# Designing a minibinder against a polymerase nucleotidyl transferase domain-containing protein

Bacterial target sequence: MVDANVIELIKKYLNELKLNGIEISKAILFGSYARAEQHKNSDIDLLLISPLFDNGSNKYAGKIWQLTKVSNYKIEPIAVGEKRFKEDDVSPLLEIARIEGIEISFP

Starting binder sequence: NAIIWAFALLLLRVLHRLLRRLQEARGEPDPEIEEELDEVNAVFDDDDDEDSIFRRFFRRARIVLERLRDADPDNPDIDRAIRDFDDFVRRHVN

Here is the predicted structure of the unmutated complex.
């Protein structure tokens, strides 16, 4: 079970991204919070999927990290292109996110 | 430049994680280090060539590492991050 406070924090972060022109098509919580193995100081591992990341451009990297400030930097994001998320079947990270990940619902 | 990008993105994660740990241990934010880290993040907003972006990124990232070390001199993770940074820059960036 994912703590409602953690879900609220993630939604706040996703909204900050949107307000800054970075619209996420799918967000997947993975890692210790997805497995209910977290402790007080655990990172919130979050996969951010968007077509904005498909061109191999790293121009959003700074803003993505800057906006984790709303979580006191507890959210640790990984940005992945939509095409890569669909097509890359050799990445252990993406496979972990597909198997254990919890998709975050947002409007 | 793929290796340099991979290191830069990893370093972004490391810098933010180190700041978070510092602030959690102190129970309060460090606004001076937050400002320096904001400057690192802002380098990616620039409309410059990659070599210029990398030079500014690595210069500013080194400043953040120094500030973190000054604020938490007993933290071996910061010393290791600085050593790994300096080794990488020496090998791949003039």
């Amino acid at each position: 079970m994912v703590d409602a406070n953690v879900i609220e924090l993630i939604k706040k972060y996703l909204n900050e991204l949107k307000l800054n022109g970075i619209e996420i098509s799918k967000a997947i919580l993975f890692g210790s919070y997805a497995r209910a193995e977290q402790h007080k100081n655990s990172d919130i591992d979050l996969l951010l999927i968007s077509p904005l990341f498909d061109n191999g451009s790293n121009k959003y990297a700074g803003k993505i990290w800057q906006l984790t400030k709303v979580s006191n930097y507890k959210i640790e994001p990984i940005a992945v292109g939509e095409k890569r998320f669909k097509e890359d079947d050799v990445s252990p990270l993406l496979e972990i996110a597909r198997i254990e990940g919890i998709e975050i619902s947002f409007p | 430049n793929a290796i340099i990008w991979a290191f830069a993105l990893l370093l972004l994660r490391v810098l933010h994680r180190l700041l978070r740990r510092l602030q959690e241990a102190r129970g309060e934010p460090d606004p001076e280090i937050e400002e320096e880290l904001d400057e690192v993040n802002a380098v990616f907003d620039d409309d410059d060539d990659e070599d210029s972006i990398f030079r500014r990124f690595f210069r500013r990232a080194r400043i953040v590492l120094e500030r973190l070390r000054d604020a938490d001199p007993d933290n071996p993770d910061i010393d290791r991050a600085i050593r790994d940074f300096d080794d990488f820059v020496r090998r791949h960036v003039n």

All structures and binding outcomes here are computed predictions, not measurements.

## 1. Asp38→Tyr

What happens when an aromatic ring replaces an acid on the binder's second helix?

Prediction: Binding is stronger. Asp38 only grazes the target's Gln66, whereas tyrosine rests against it, probably burying more surface. This variant becomes the incumbent, the best design so far and the base for further mutations.

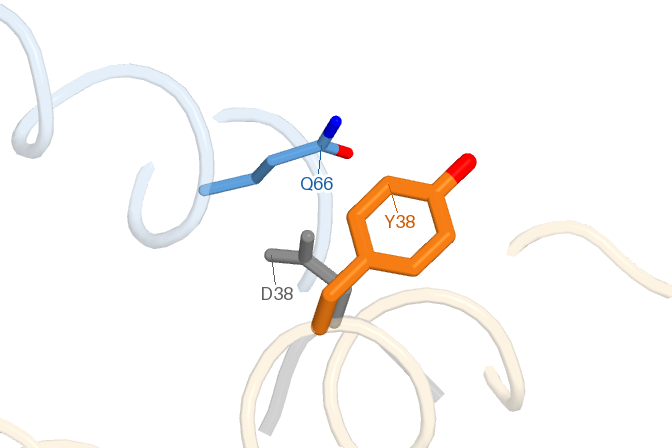
Asp38→Tyr beside target Gln66, with the old side chain gray, the new one orange and target residues blue. Only one of the repeated predictions is pictured each time, with dashes for its possible hydrogen bonds; the text follows the consensus of the predictions, so the two can differ.

## 2. Val14→Ile

Does one extra carbon on the first helix matter?

Prediction: The variant ranks better and is carried forward. Neither side chain keeps steady contact with the target, so contacts do not explain the gain. Isoleucine may suit the helix better.

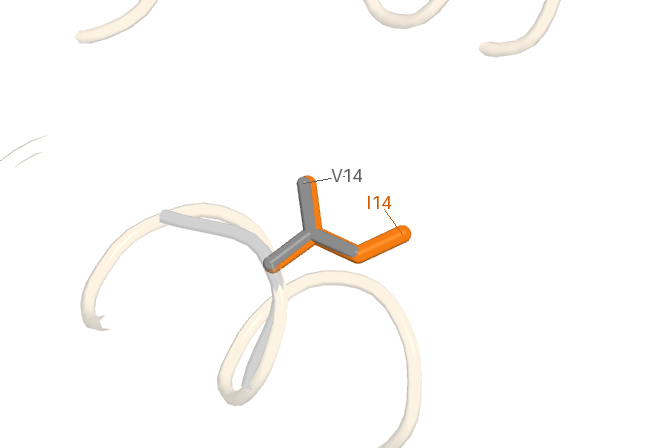
Val14→Ile, with no target residue close enough to draw.

## 3. Pro29→Glu + Glu50→Asp

How does the binder respond to an acid in a loop and a shorter acid on its third helix?

Prediction: Binding is weaker, and the incumbent stays. Glu29 brushes the target's Lys69 and Asn72, where proline had no steady contact. Position 50 remains off the interface, and binder Phe44 gains contact with target Ala61. Either mutation could be responsible.

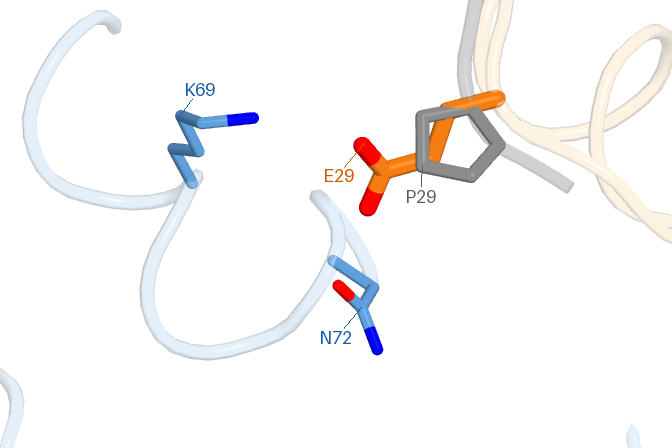
Pro29→Glu near target Lys69 and Asn72.

## 4. Glu50→Asp

What does the shorter acid do alone?

Prediction: It is neutral and is not kept. Position 50 still makes no steady target contact, and Phe44 again reaches target Ala61. This points to Pro29→Glu as the previous variant's liability, perhaps because proline's rigidity helps shape the loop.

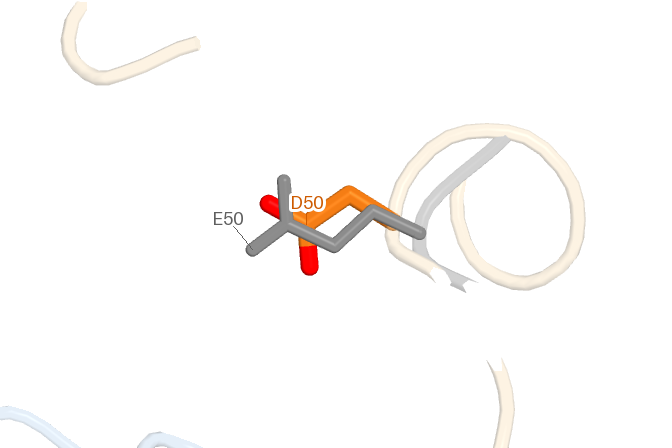
Glu50→Asp, with no target residue within drawing range.

## 5. Asn41→His

What if a ring replaces this small amide on the second helix?

Prediction: Binding is much weaker. Histidine retains asparagine's contacts with target Gly62 and Gln66 and adds Trp65. Other contacts form too, but binder Leu12 loses target Ala61, while Arg13 and Arg20 lose hydrogen bonds to the backbone of target Pro77 and Tyr73, respectively. The bulkier residue seems to unseat the neighboring helix.

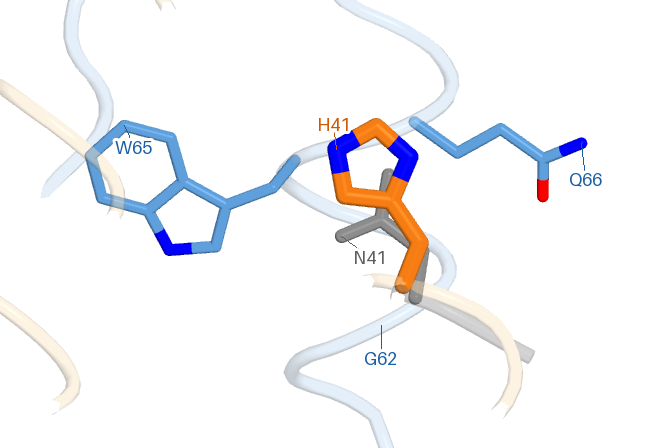
Asn41→His with target Gly62, Trp65 and Gln66.

## 6. Ala8→Ile + Asp47→Asn

What comes of enlarging a first-helix residue while removing a loop charge?

Prediction: The pair is beneficial, giving a new incumbent. Neither position touches the target steadily, before or after, so contacts offer no explanation, and neither mutation can be credited alone.

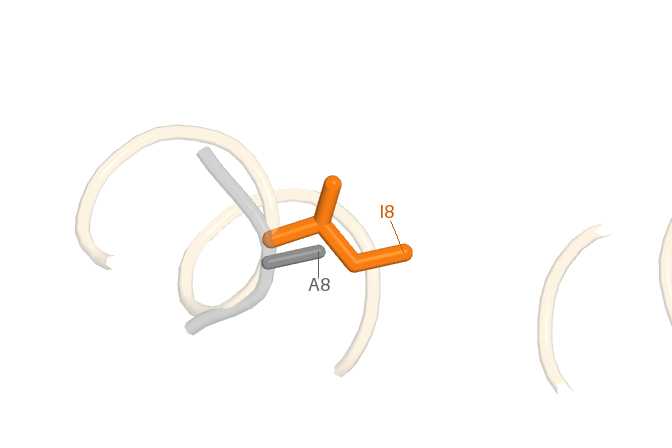
Ala8→Ile, with no target residue near enough to show.

## 7. Arg20→Gln

How does a neutral polar residue compare with arginine here on the first helix?

Prediction: The variant ranks far worse and cannot be placed reliably on the target. Arg20 forms salt bridges with the target's Asp43 and Glu76, hydrogen-bonds to the backbone of its Asn41 and Tyr73, and lies against Tyr73 and the like-charged Lys74. Glutamine probably lacks the charge and reach to sustain this network.

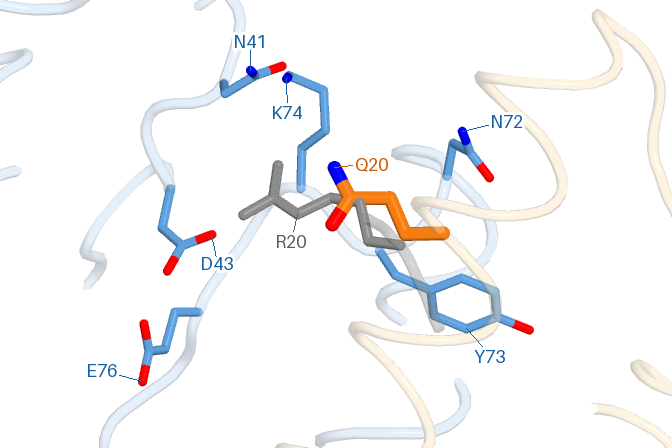
Arg20→Gln with target Asn41, Asp43, Asn72, Tyr73, Lys74 and Glu76.

## 8. Leu12→Phe + Asp45→Tyr

What follows from adding an aromatic ring to each of the first two helices?

Prediction: Together they diminish binding. Phe12 keeps leucine's contacts with target Ala61 and Trp65 and adds Gly62. Tyr45 lies against target Gly62 and Lys63 but gives up aspartate's salt bridge to that lysine. Binder Asn41 gains a hydrogen bond to target Gln66, while Phe44 loses Gly62. Crowding or the missing charge could be responsible.

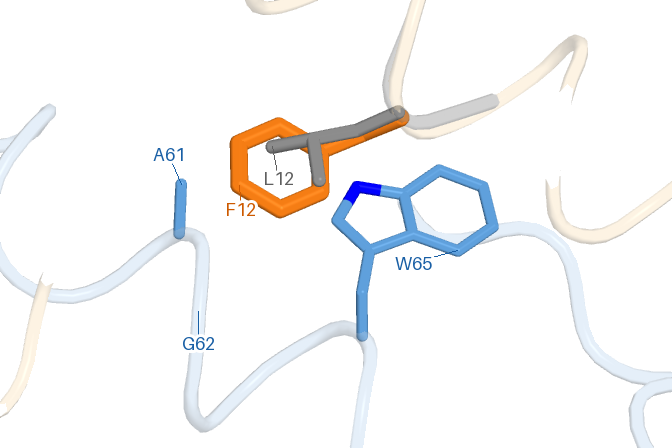
Leu12→Phe with target Ala61, Gly62 and Trp65.

## 9. Leu12→Val

What about a shorter branched side chain at position 12?

Prediction: A large loss. Valine still touches target Trp65 but no longer reaches Ala61. The binder shifts, and its Asp45 parts from target Lys63. Leucine's length appears to help seat the helix.

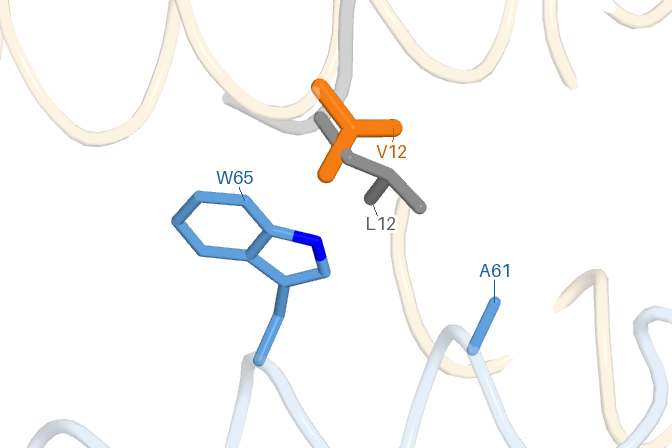
Leu12→Val beside target Ala61 and Trp65.

## 10. Leu9→Trp + Asp45→Glu

How do a large ring on the first helix and a longer acid on the second fare?

Prediction: Binding is far weaker. Leu9 only skims target Asn58 and Ala61, whereas tryptophan meets Ser57, Ala61, Ile64 and Trp65 and hydrogen-bonds to Asn58. Glu45 preserves the salt bridge to target Lys63. However, binder Leu12 loses Ala61, and Arg13 loses target Pro77 and Ile78. The ring may displace more useful interactions, though its effect is not isolated.

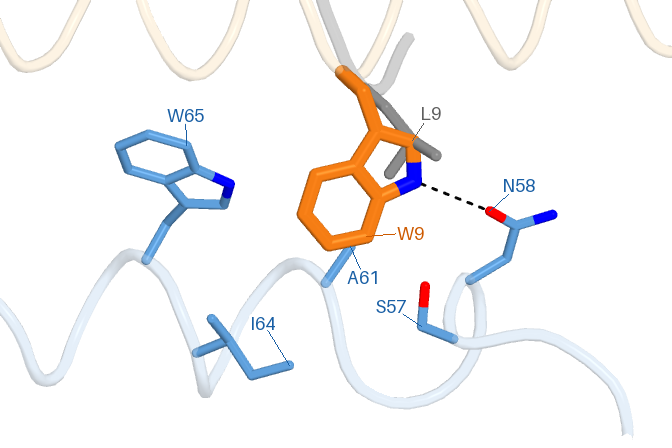
Leu9→Trp with target Ser57, Asn58, Ala61, Ile64 and Trp65.

## 11. Leu9→Tyr + Gln23→Phe

What happens with aromatics toward both ends of the first helix?

Prediction: The pair is strongly deleterious. Tyr9 merely brushes target Ser57, Asn58 and Ala61, while Phe23 turns glutamine's glancing contact with target Tyr73 into a fuller one. Binder Phe44 gains Ala61, but Leu12 loses it, and Asp45 loses its salt bridge. Both variants with a ring at position 9 separate Leu12 from Ala61, hinting at crowding, although each carries another mutation.

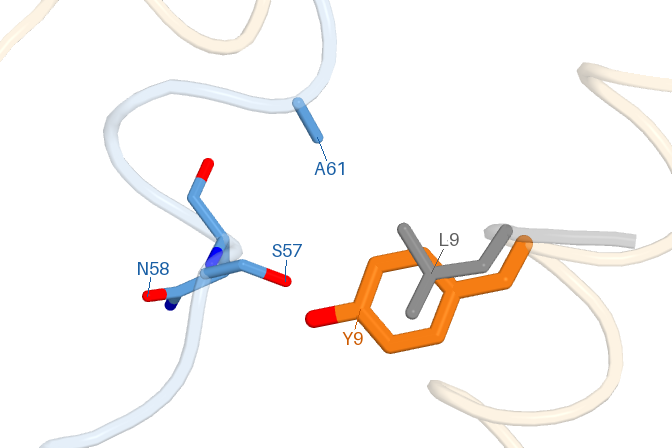
Leu9→Tyr near target Ser57, Asn58 and Ala61.

## 12. Leu12→Ala

What if position 12 has only a methyl group?

Prediction: The variant ranks much worse, with no dependable binding arrangement. Alanine presumably cannot fill leucine's space against target Ala61 and Trp65. Together with valine, it suggests this patch needs a sufficiently long hydrophobic side chain.

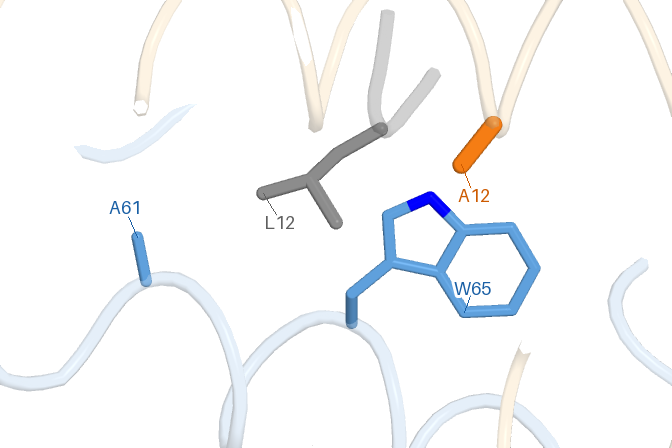
Leu12→Ala with target Ala61 and Trp65.

## 13. Tyr38→Glu

How does glutamate compare with the tyrosine introduced earlier?

Prediction: It sharply diminishes binding. The contact with target Gln66 disappears, leaving only a light touch on Lys69. Binder Phe44 gains target Ala61, but Glu34 loses its hydrogen bond to target Tyr73 and Asp45 its salt bridge. Both acids tried here trail tyrosine, suggesting that Gln66 is better served by a broad, uncharged ring.

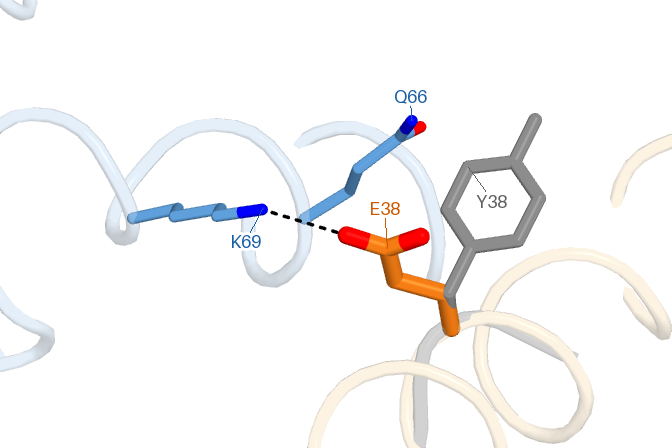
Tyr38→Glu near target Gln66 and Lys69.

## 14. Arg13→Asn

What does a short amide do in the middle of the first helix?

Prediction: Binding is weaker. Arg13 lies against target Trp65 and Ile78, pairs with the charge of Glu76 and hydrogen-bonds to the Pro77 backbone. Asparagine keeps only Trp65 and a hydrogen bond to Glu76, and binder Asp45 also loses its salt bridge. Both length and charge probably matter.

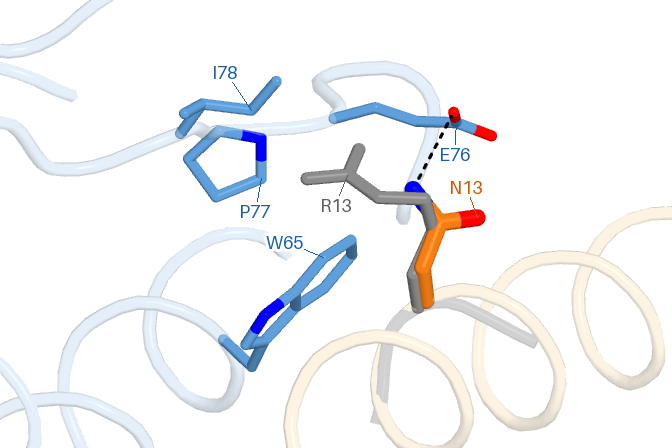
Arg13→Asn with target Trp65, Glu76, Pro77 and Ile78.

## 15. Arg17→Glu

What is the effect of reversing a charge one helical turn along?

Prediction: A large loss. Arginine's salt bridges to target Asp43 and Glu76 give way to an acid facing acids, which likely repel it. The disruption spreads, with binder Arg13 losing target Ile78, Glu34 its hydrogen bond to Tyr73, and Asp45 its bridge to Lys63.

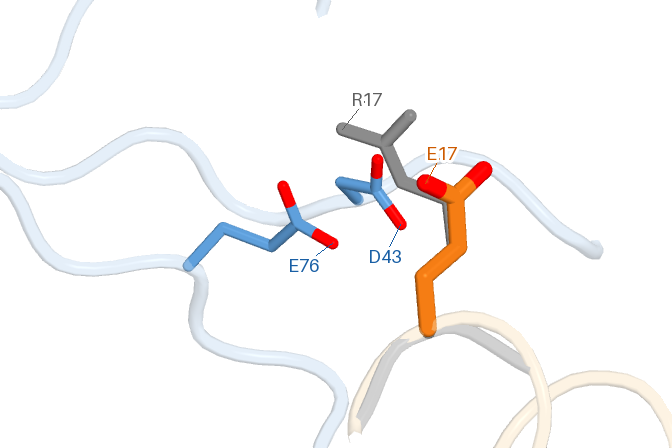
Arg17→Glu beside target Asp43 and Glu76.

## 16. Trp5→Tyr

What happens with a smaller aromatic near the binder's N-terminus?

Prediction: The variant ranks far worse. Tryptophan rests on target Asn58, but tyrosine finds no steady partner, and binder Asp45 loses target Lys63. The larger ring system may be needed to hold down this end of the helix.

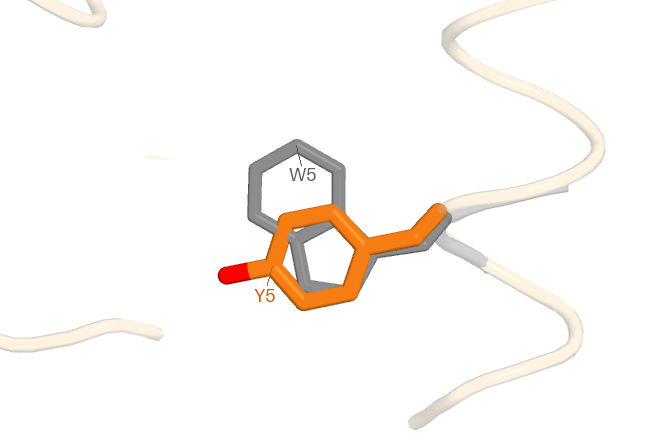
Trp5→Tyr, with the old binder laid onto the new pose and no target residue close enough to draw.

## 17. Arg13→Tyr

How does an aromatic side chain fare at position 13?

Prediction: It is strongly deleterious, and the binder's placement becomes uncertain. Like asparagine, tyrosine offers no positive charge to target Glu76. Its rigid ring may also fit poorly where flexible arginine reaches Trp65, Pro77 and Ile78.

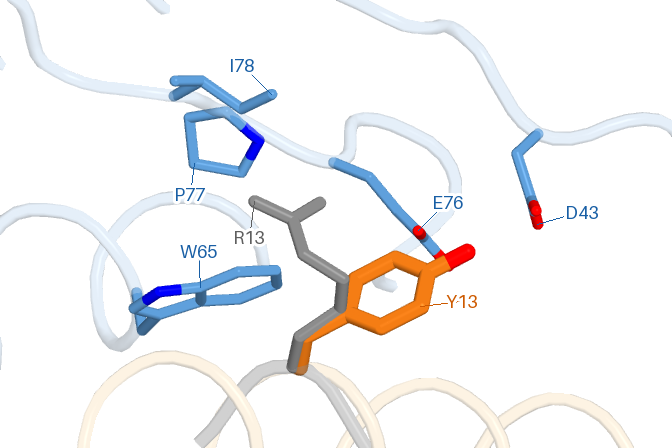
Arg13→Tyr laid onto the earlier design's pose, with target Asp43, Trp65, Glu76, Pro77 and Ile78.

## The final design and what the target wants

The best design is variant 6, carrying Ala8→Ile + Val14→Ile + Asp38→Tyr + Asp47→Asn. It ranks far better than the start, with a confidently predicted interface.

Final binder sequence: NAIIWAFILLLLRILHRLLRRLQEARGEPDPEIEEELYEVNAVFDDNDDEDSIFRRFFRRARIVLERLRDADPDNPDIDRAIRDFDDFVRRHVN

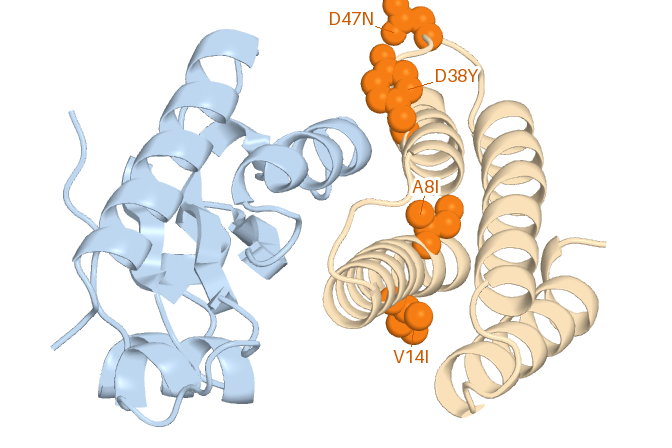
The final complex, with the target pale blue, the binder pale orange and side chains that differ from the start as orange spheres.

The predictions favor long, positive side chains at binder positions 13, 17 and 20, facing the target's acidic Asp43 and Glu76. They also favor leucine at 12 against target Ala61 and Trp65, tryptophan at 5 against Asn58, tyrosine at 38 against Gln66, and compact asparagine at 41 beside Gly62.

Around this core, binder His16 and Leu19 contact target Tyr73, while Glu34 and Asp45 pair with target Lys69 and Lys63, though no variant tests these residues alone. Mutations away from the interface, such as Val14→Ile, can also boost predicted binding.

The predictions argue against replacing the three arginines, shrinking positions 5 or 12, placing an acid at 38 or enlarging 41. More tentatively, they disfavor rings at 9 and glutamate in place of Pro29. Added contacts appear to be a poor trade when they disturb those already holding the first helix in place.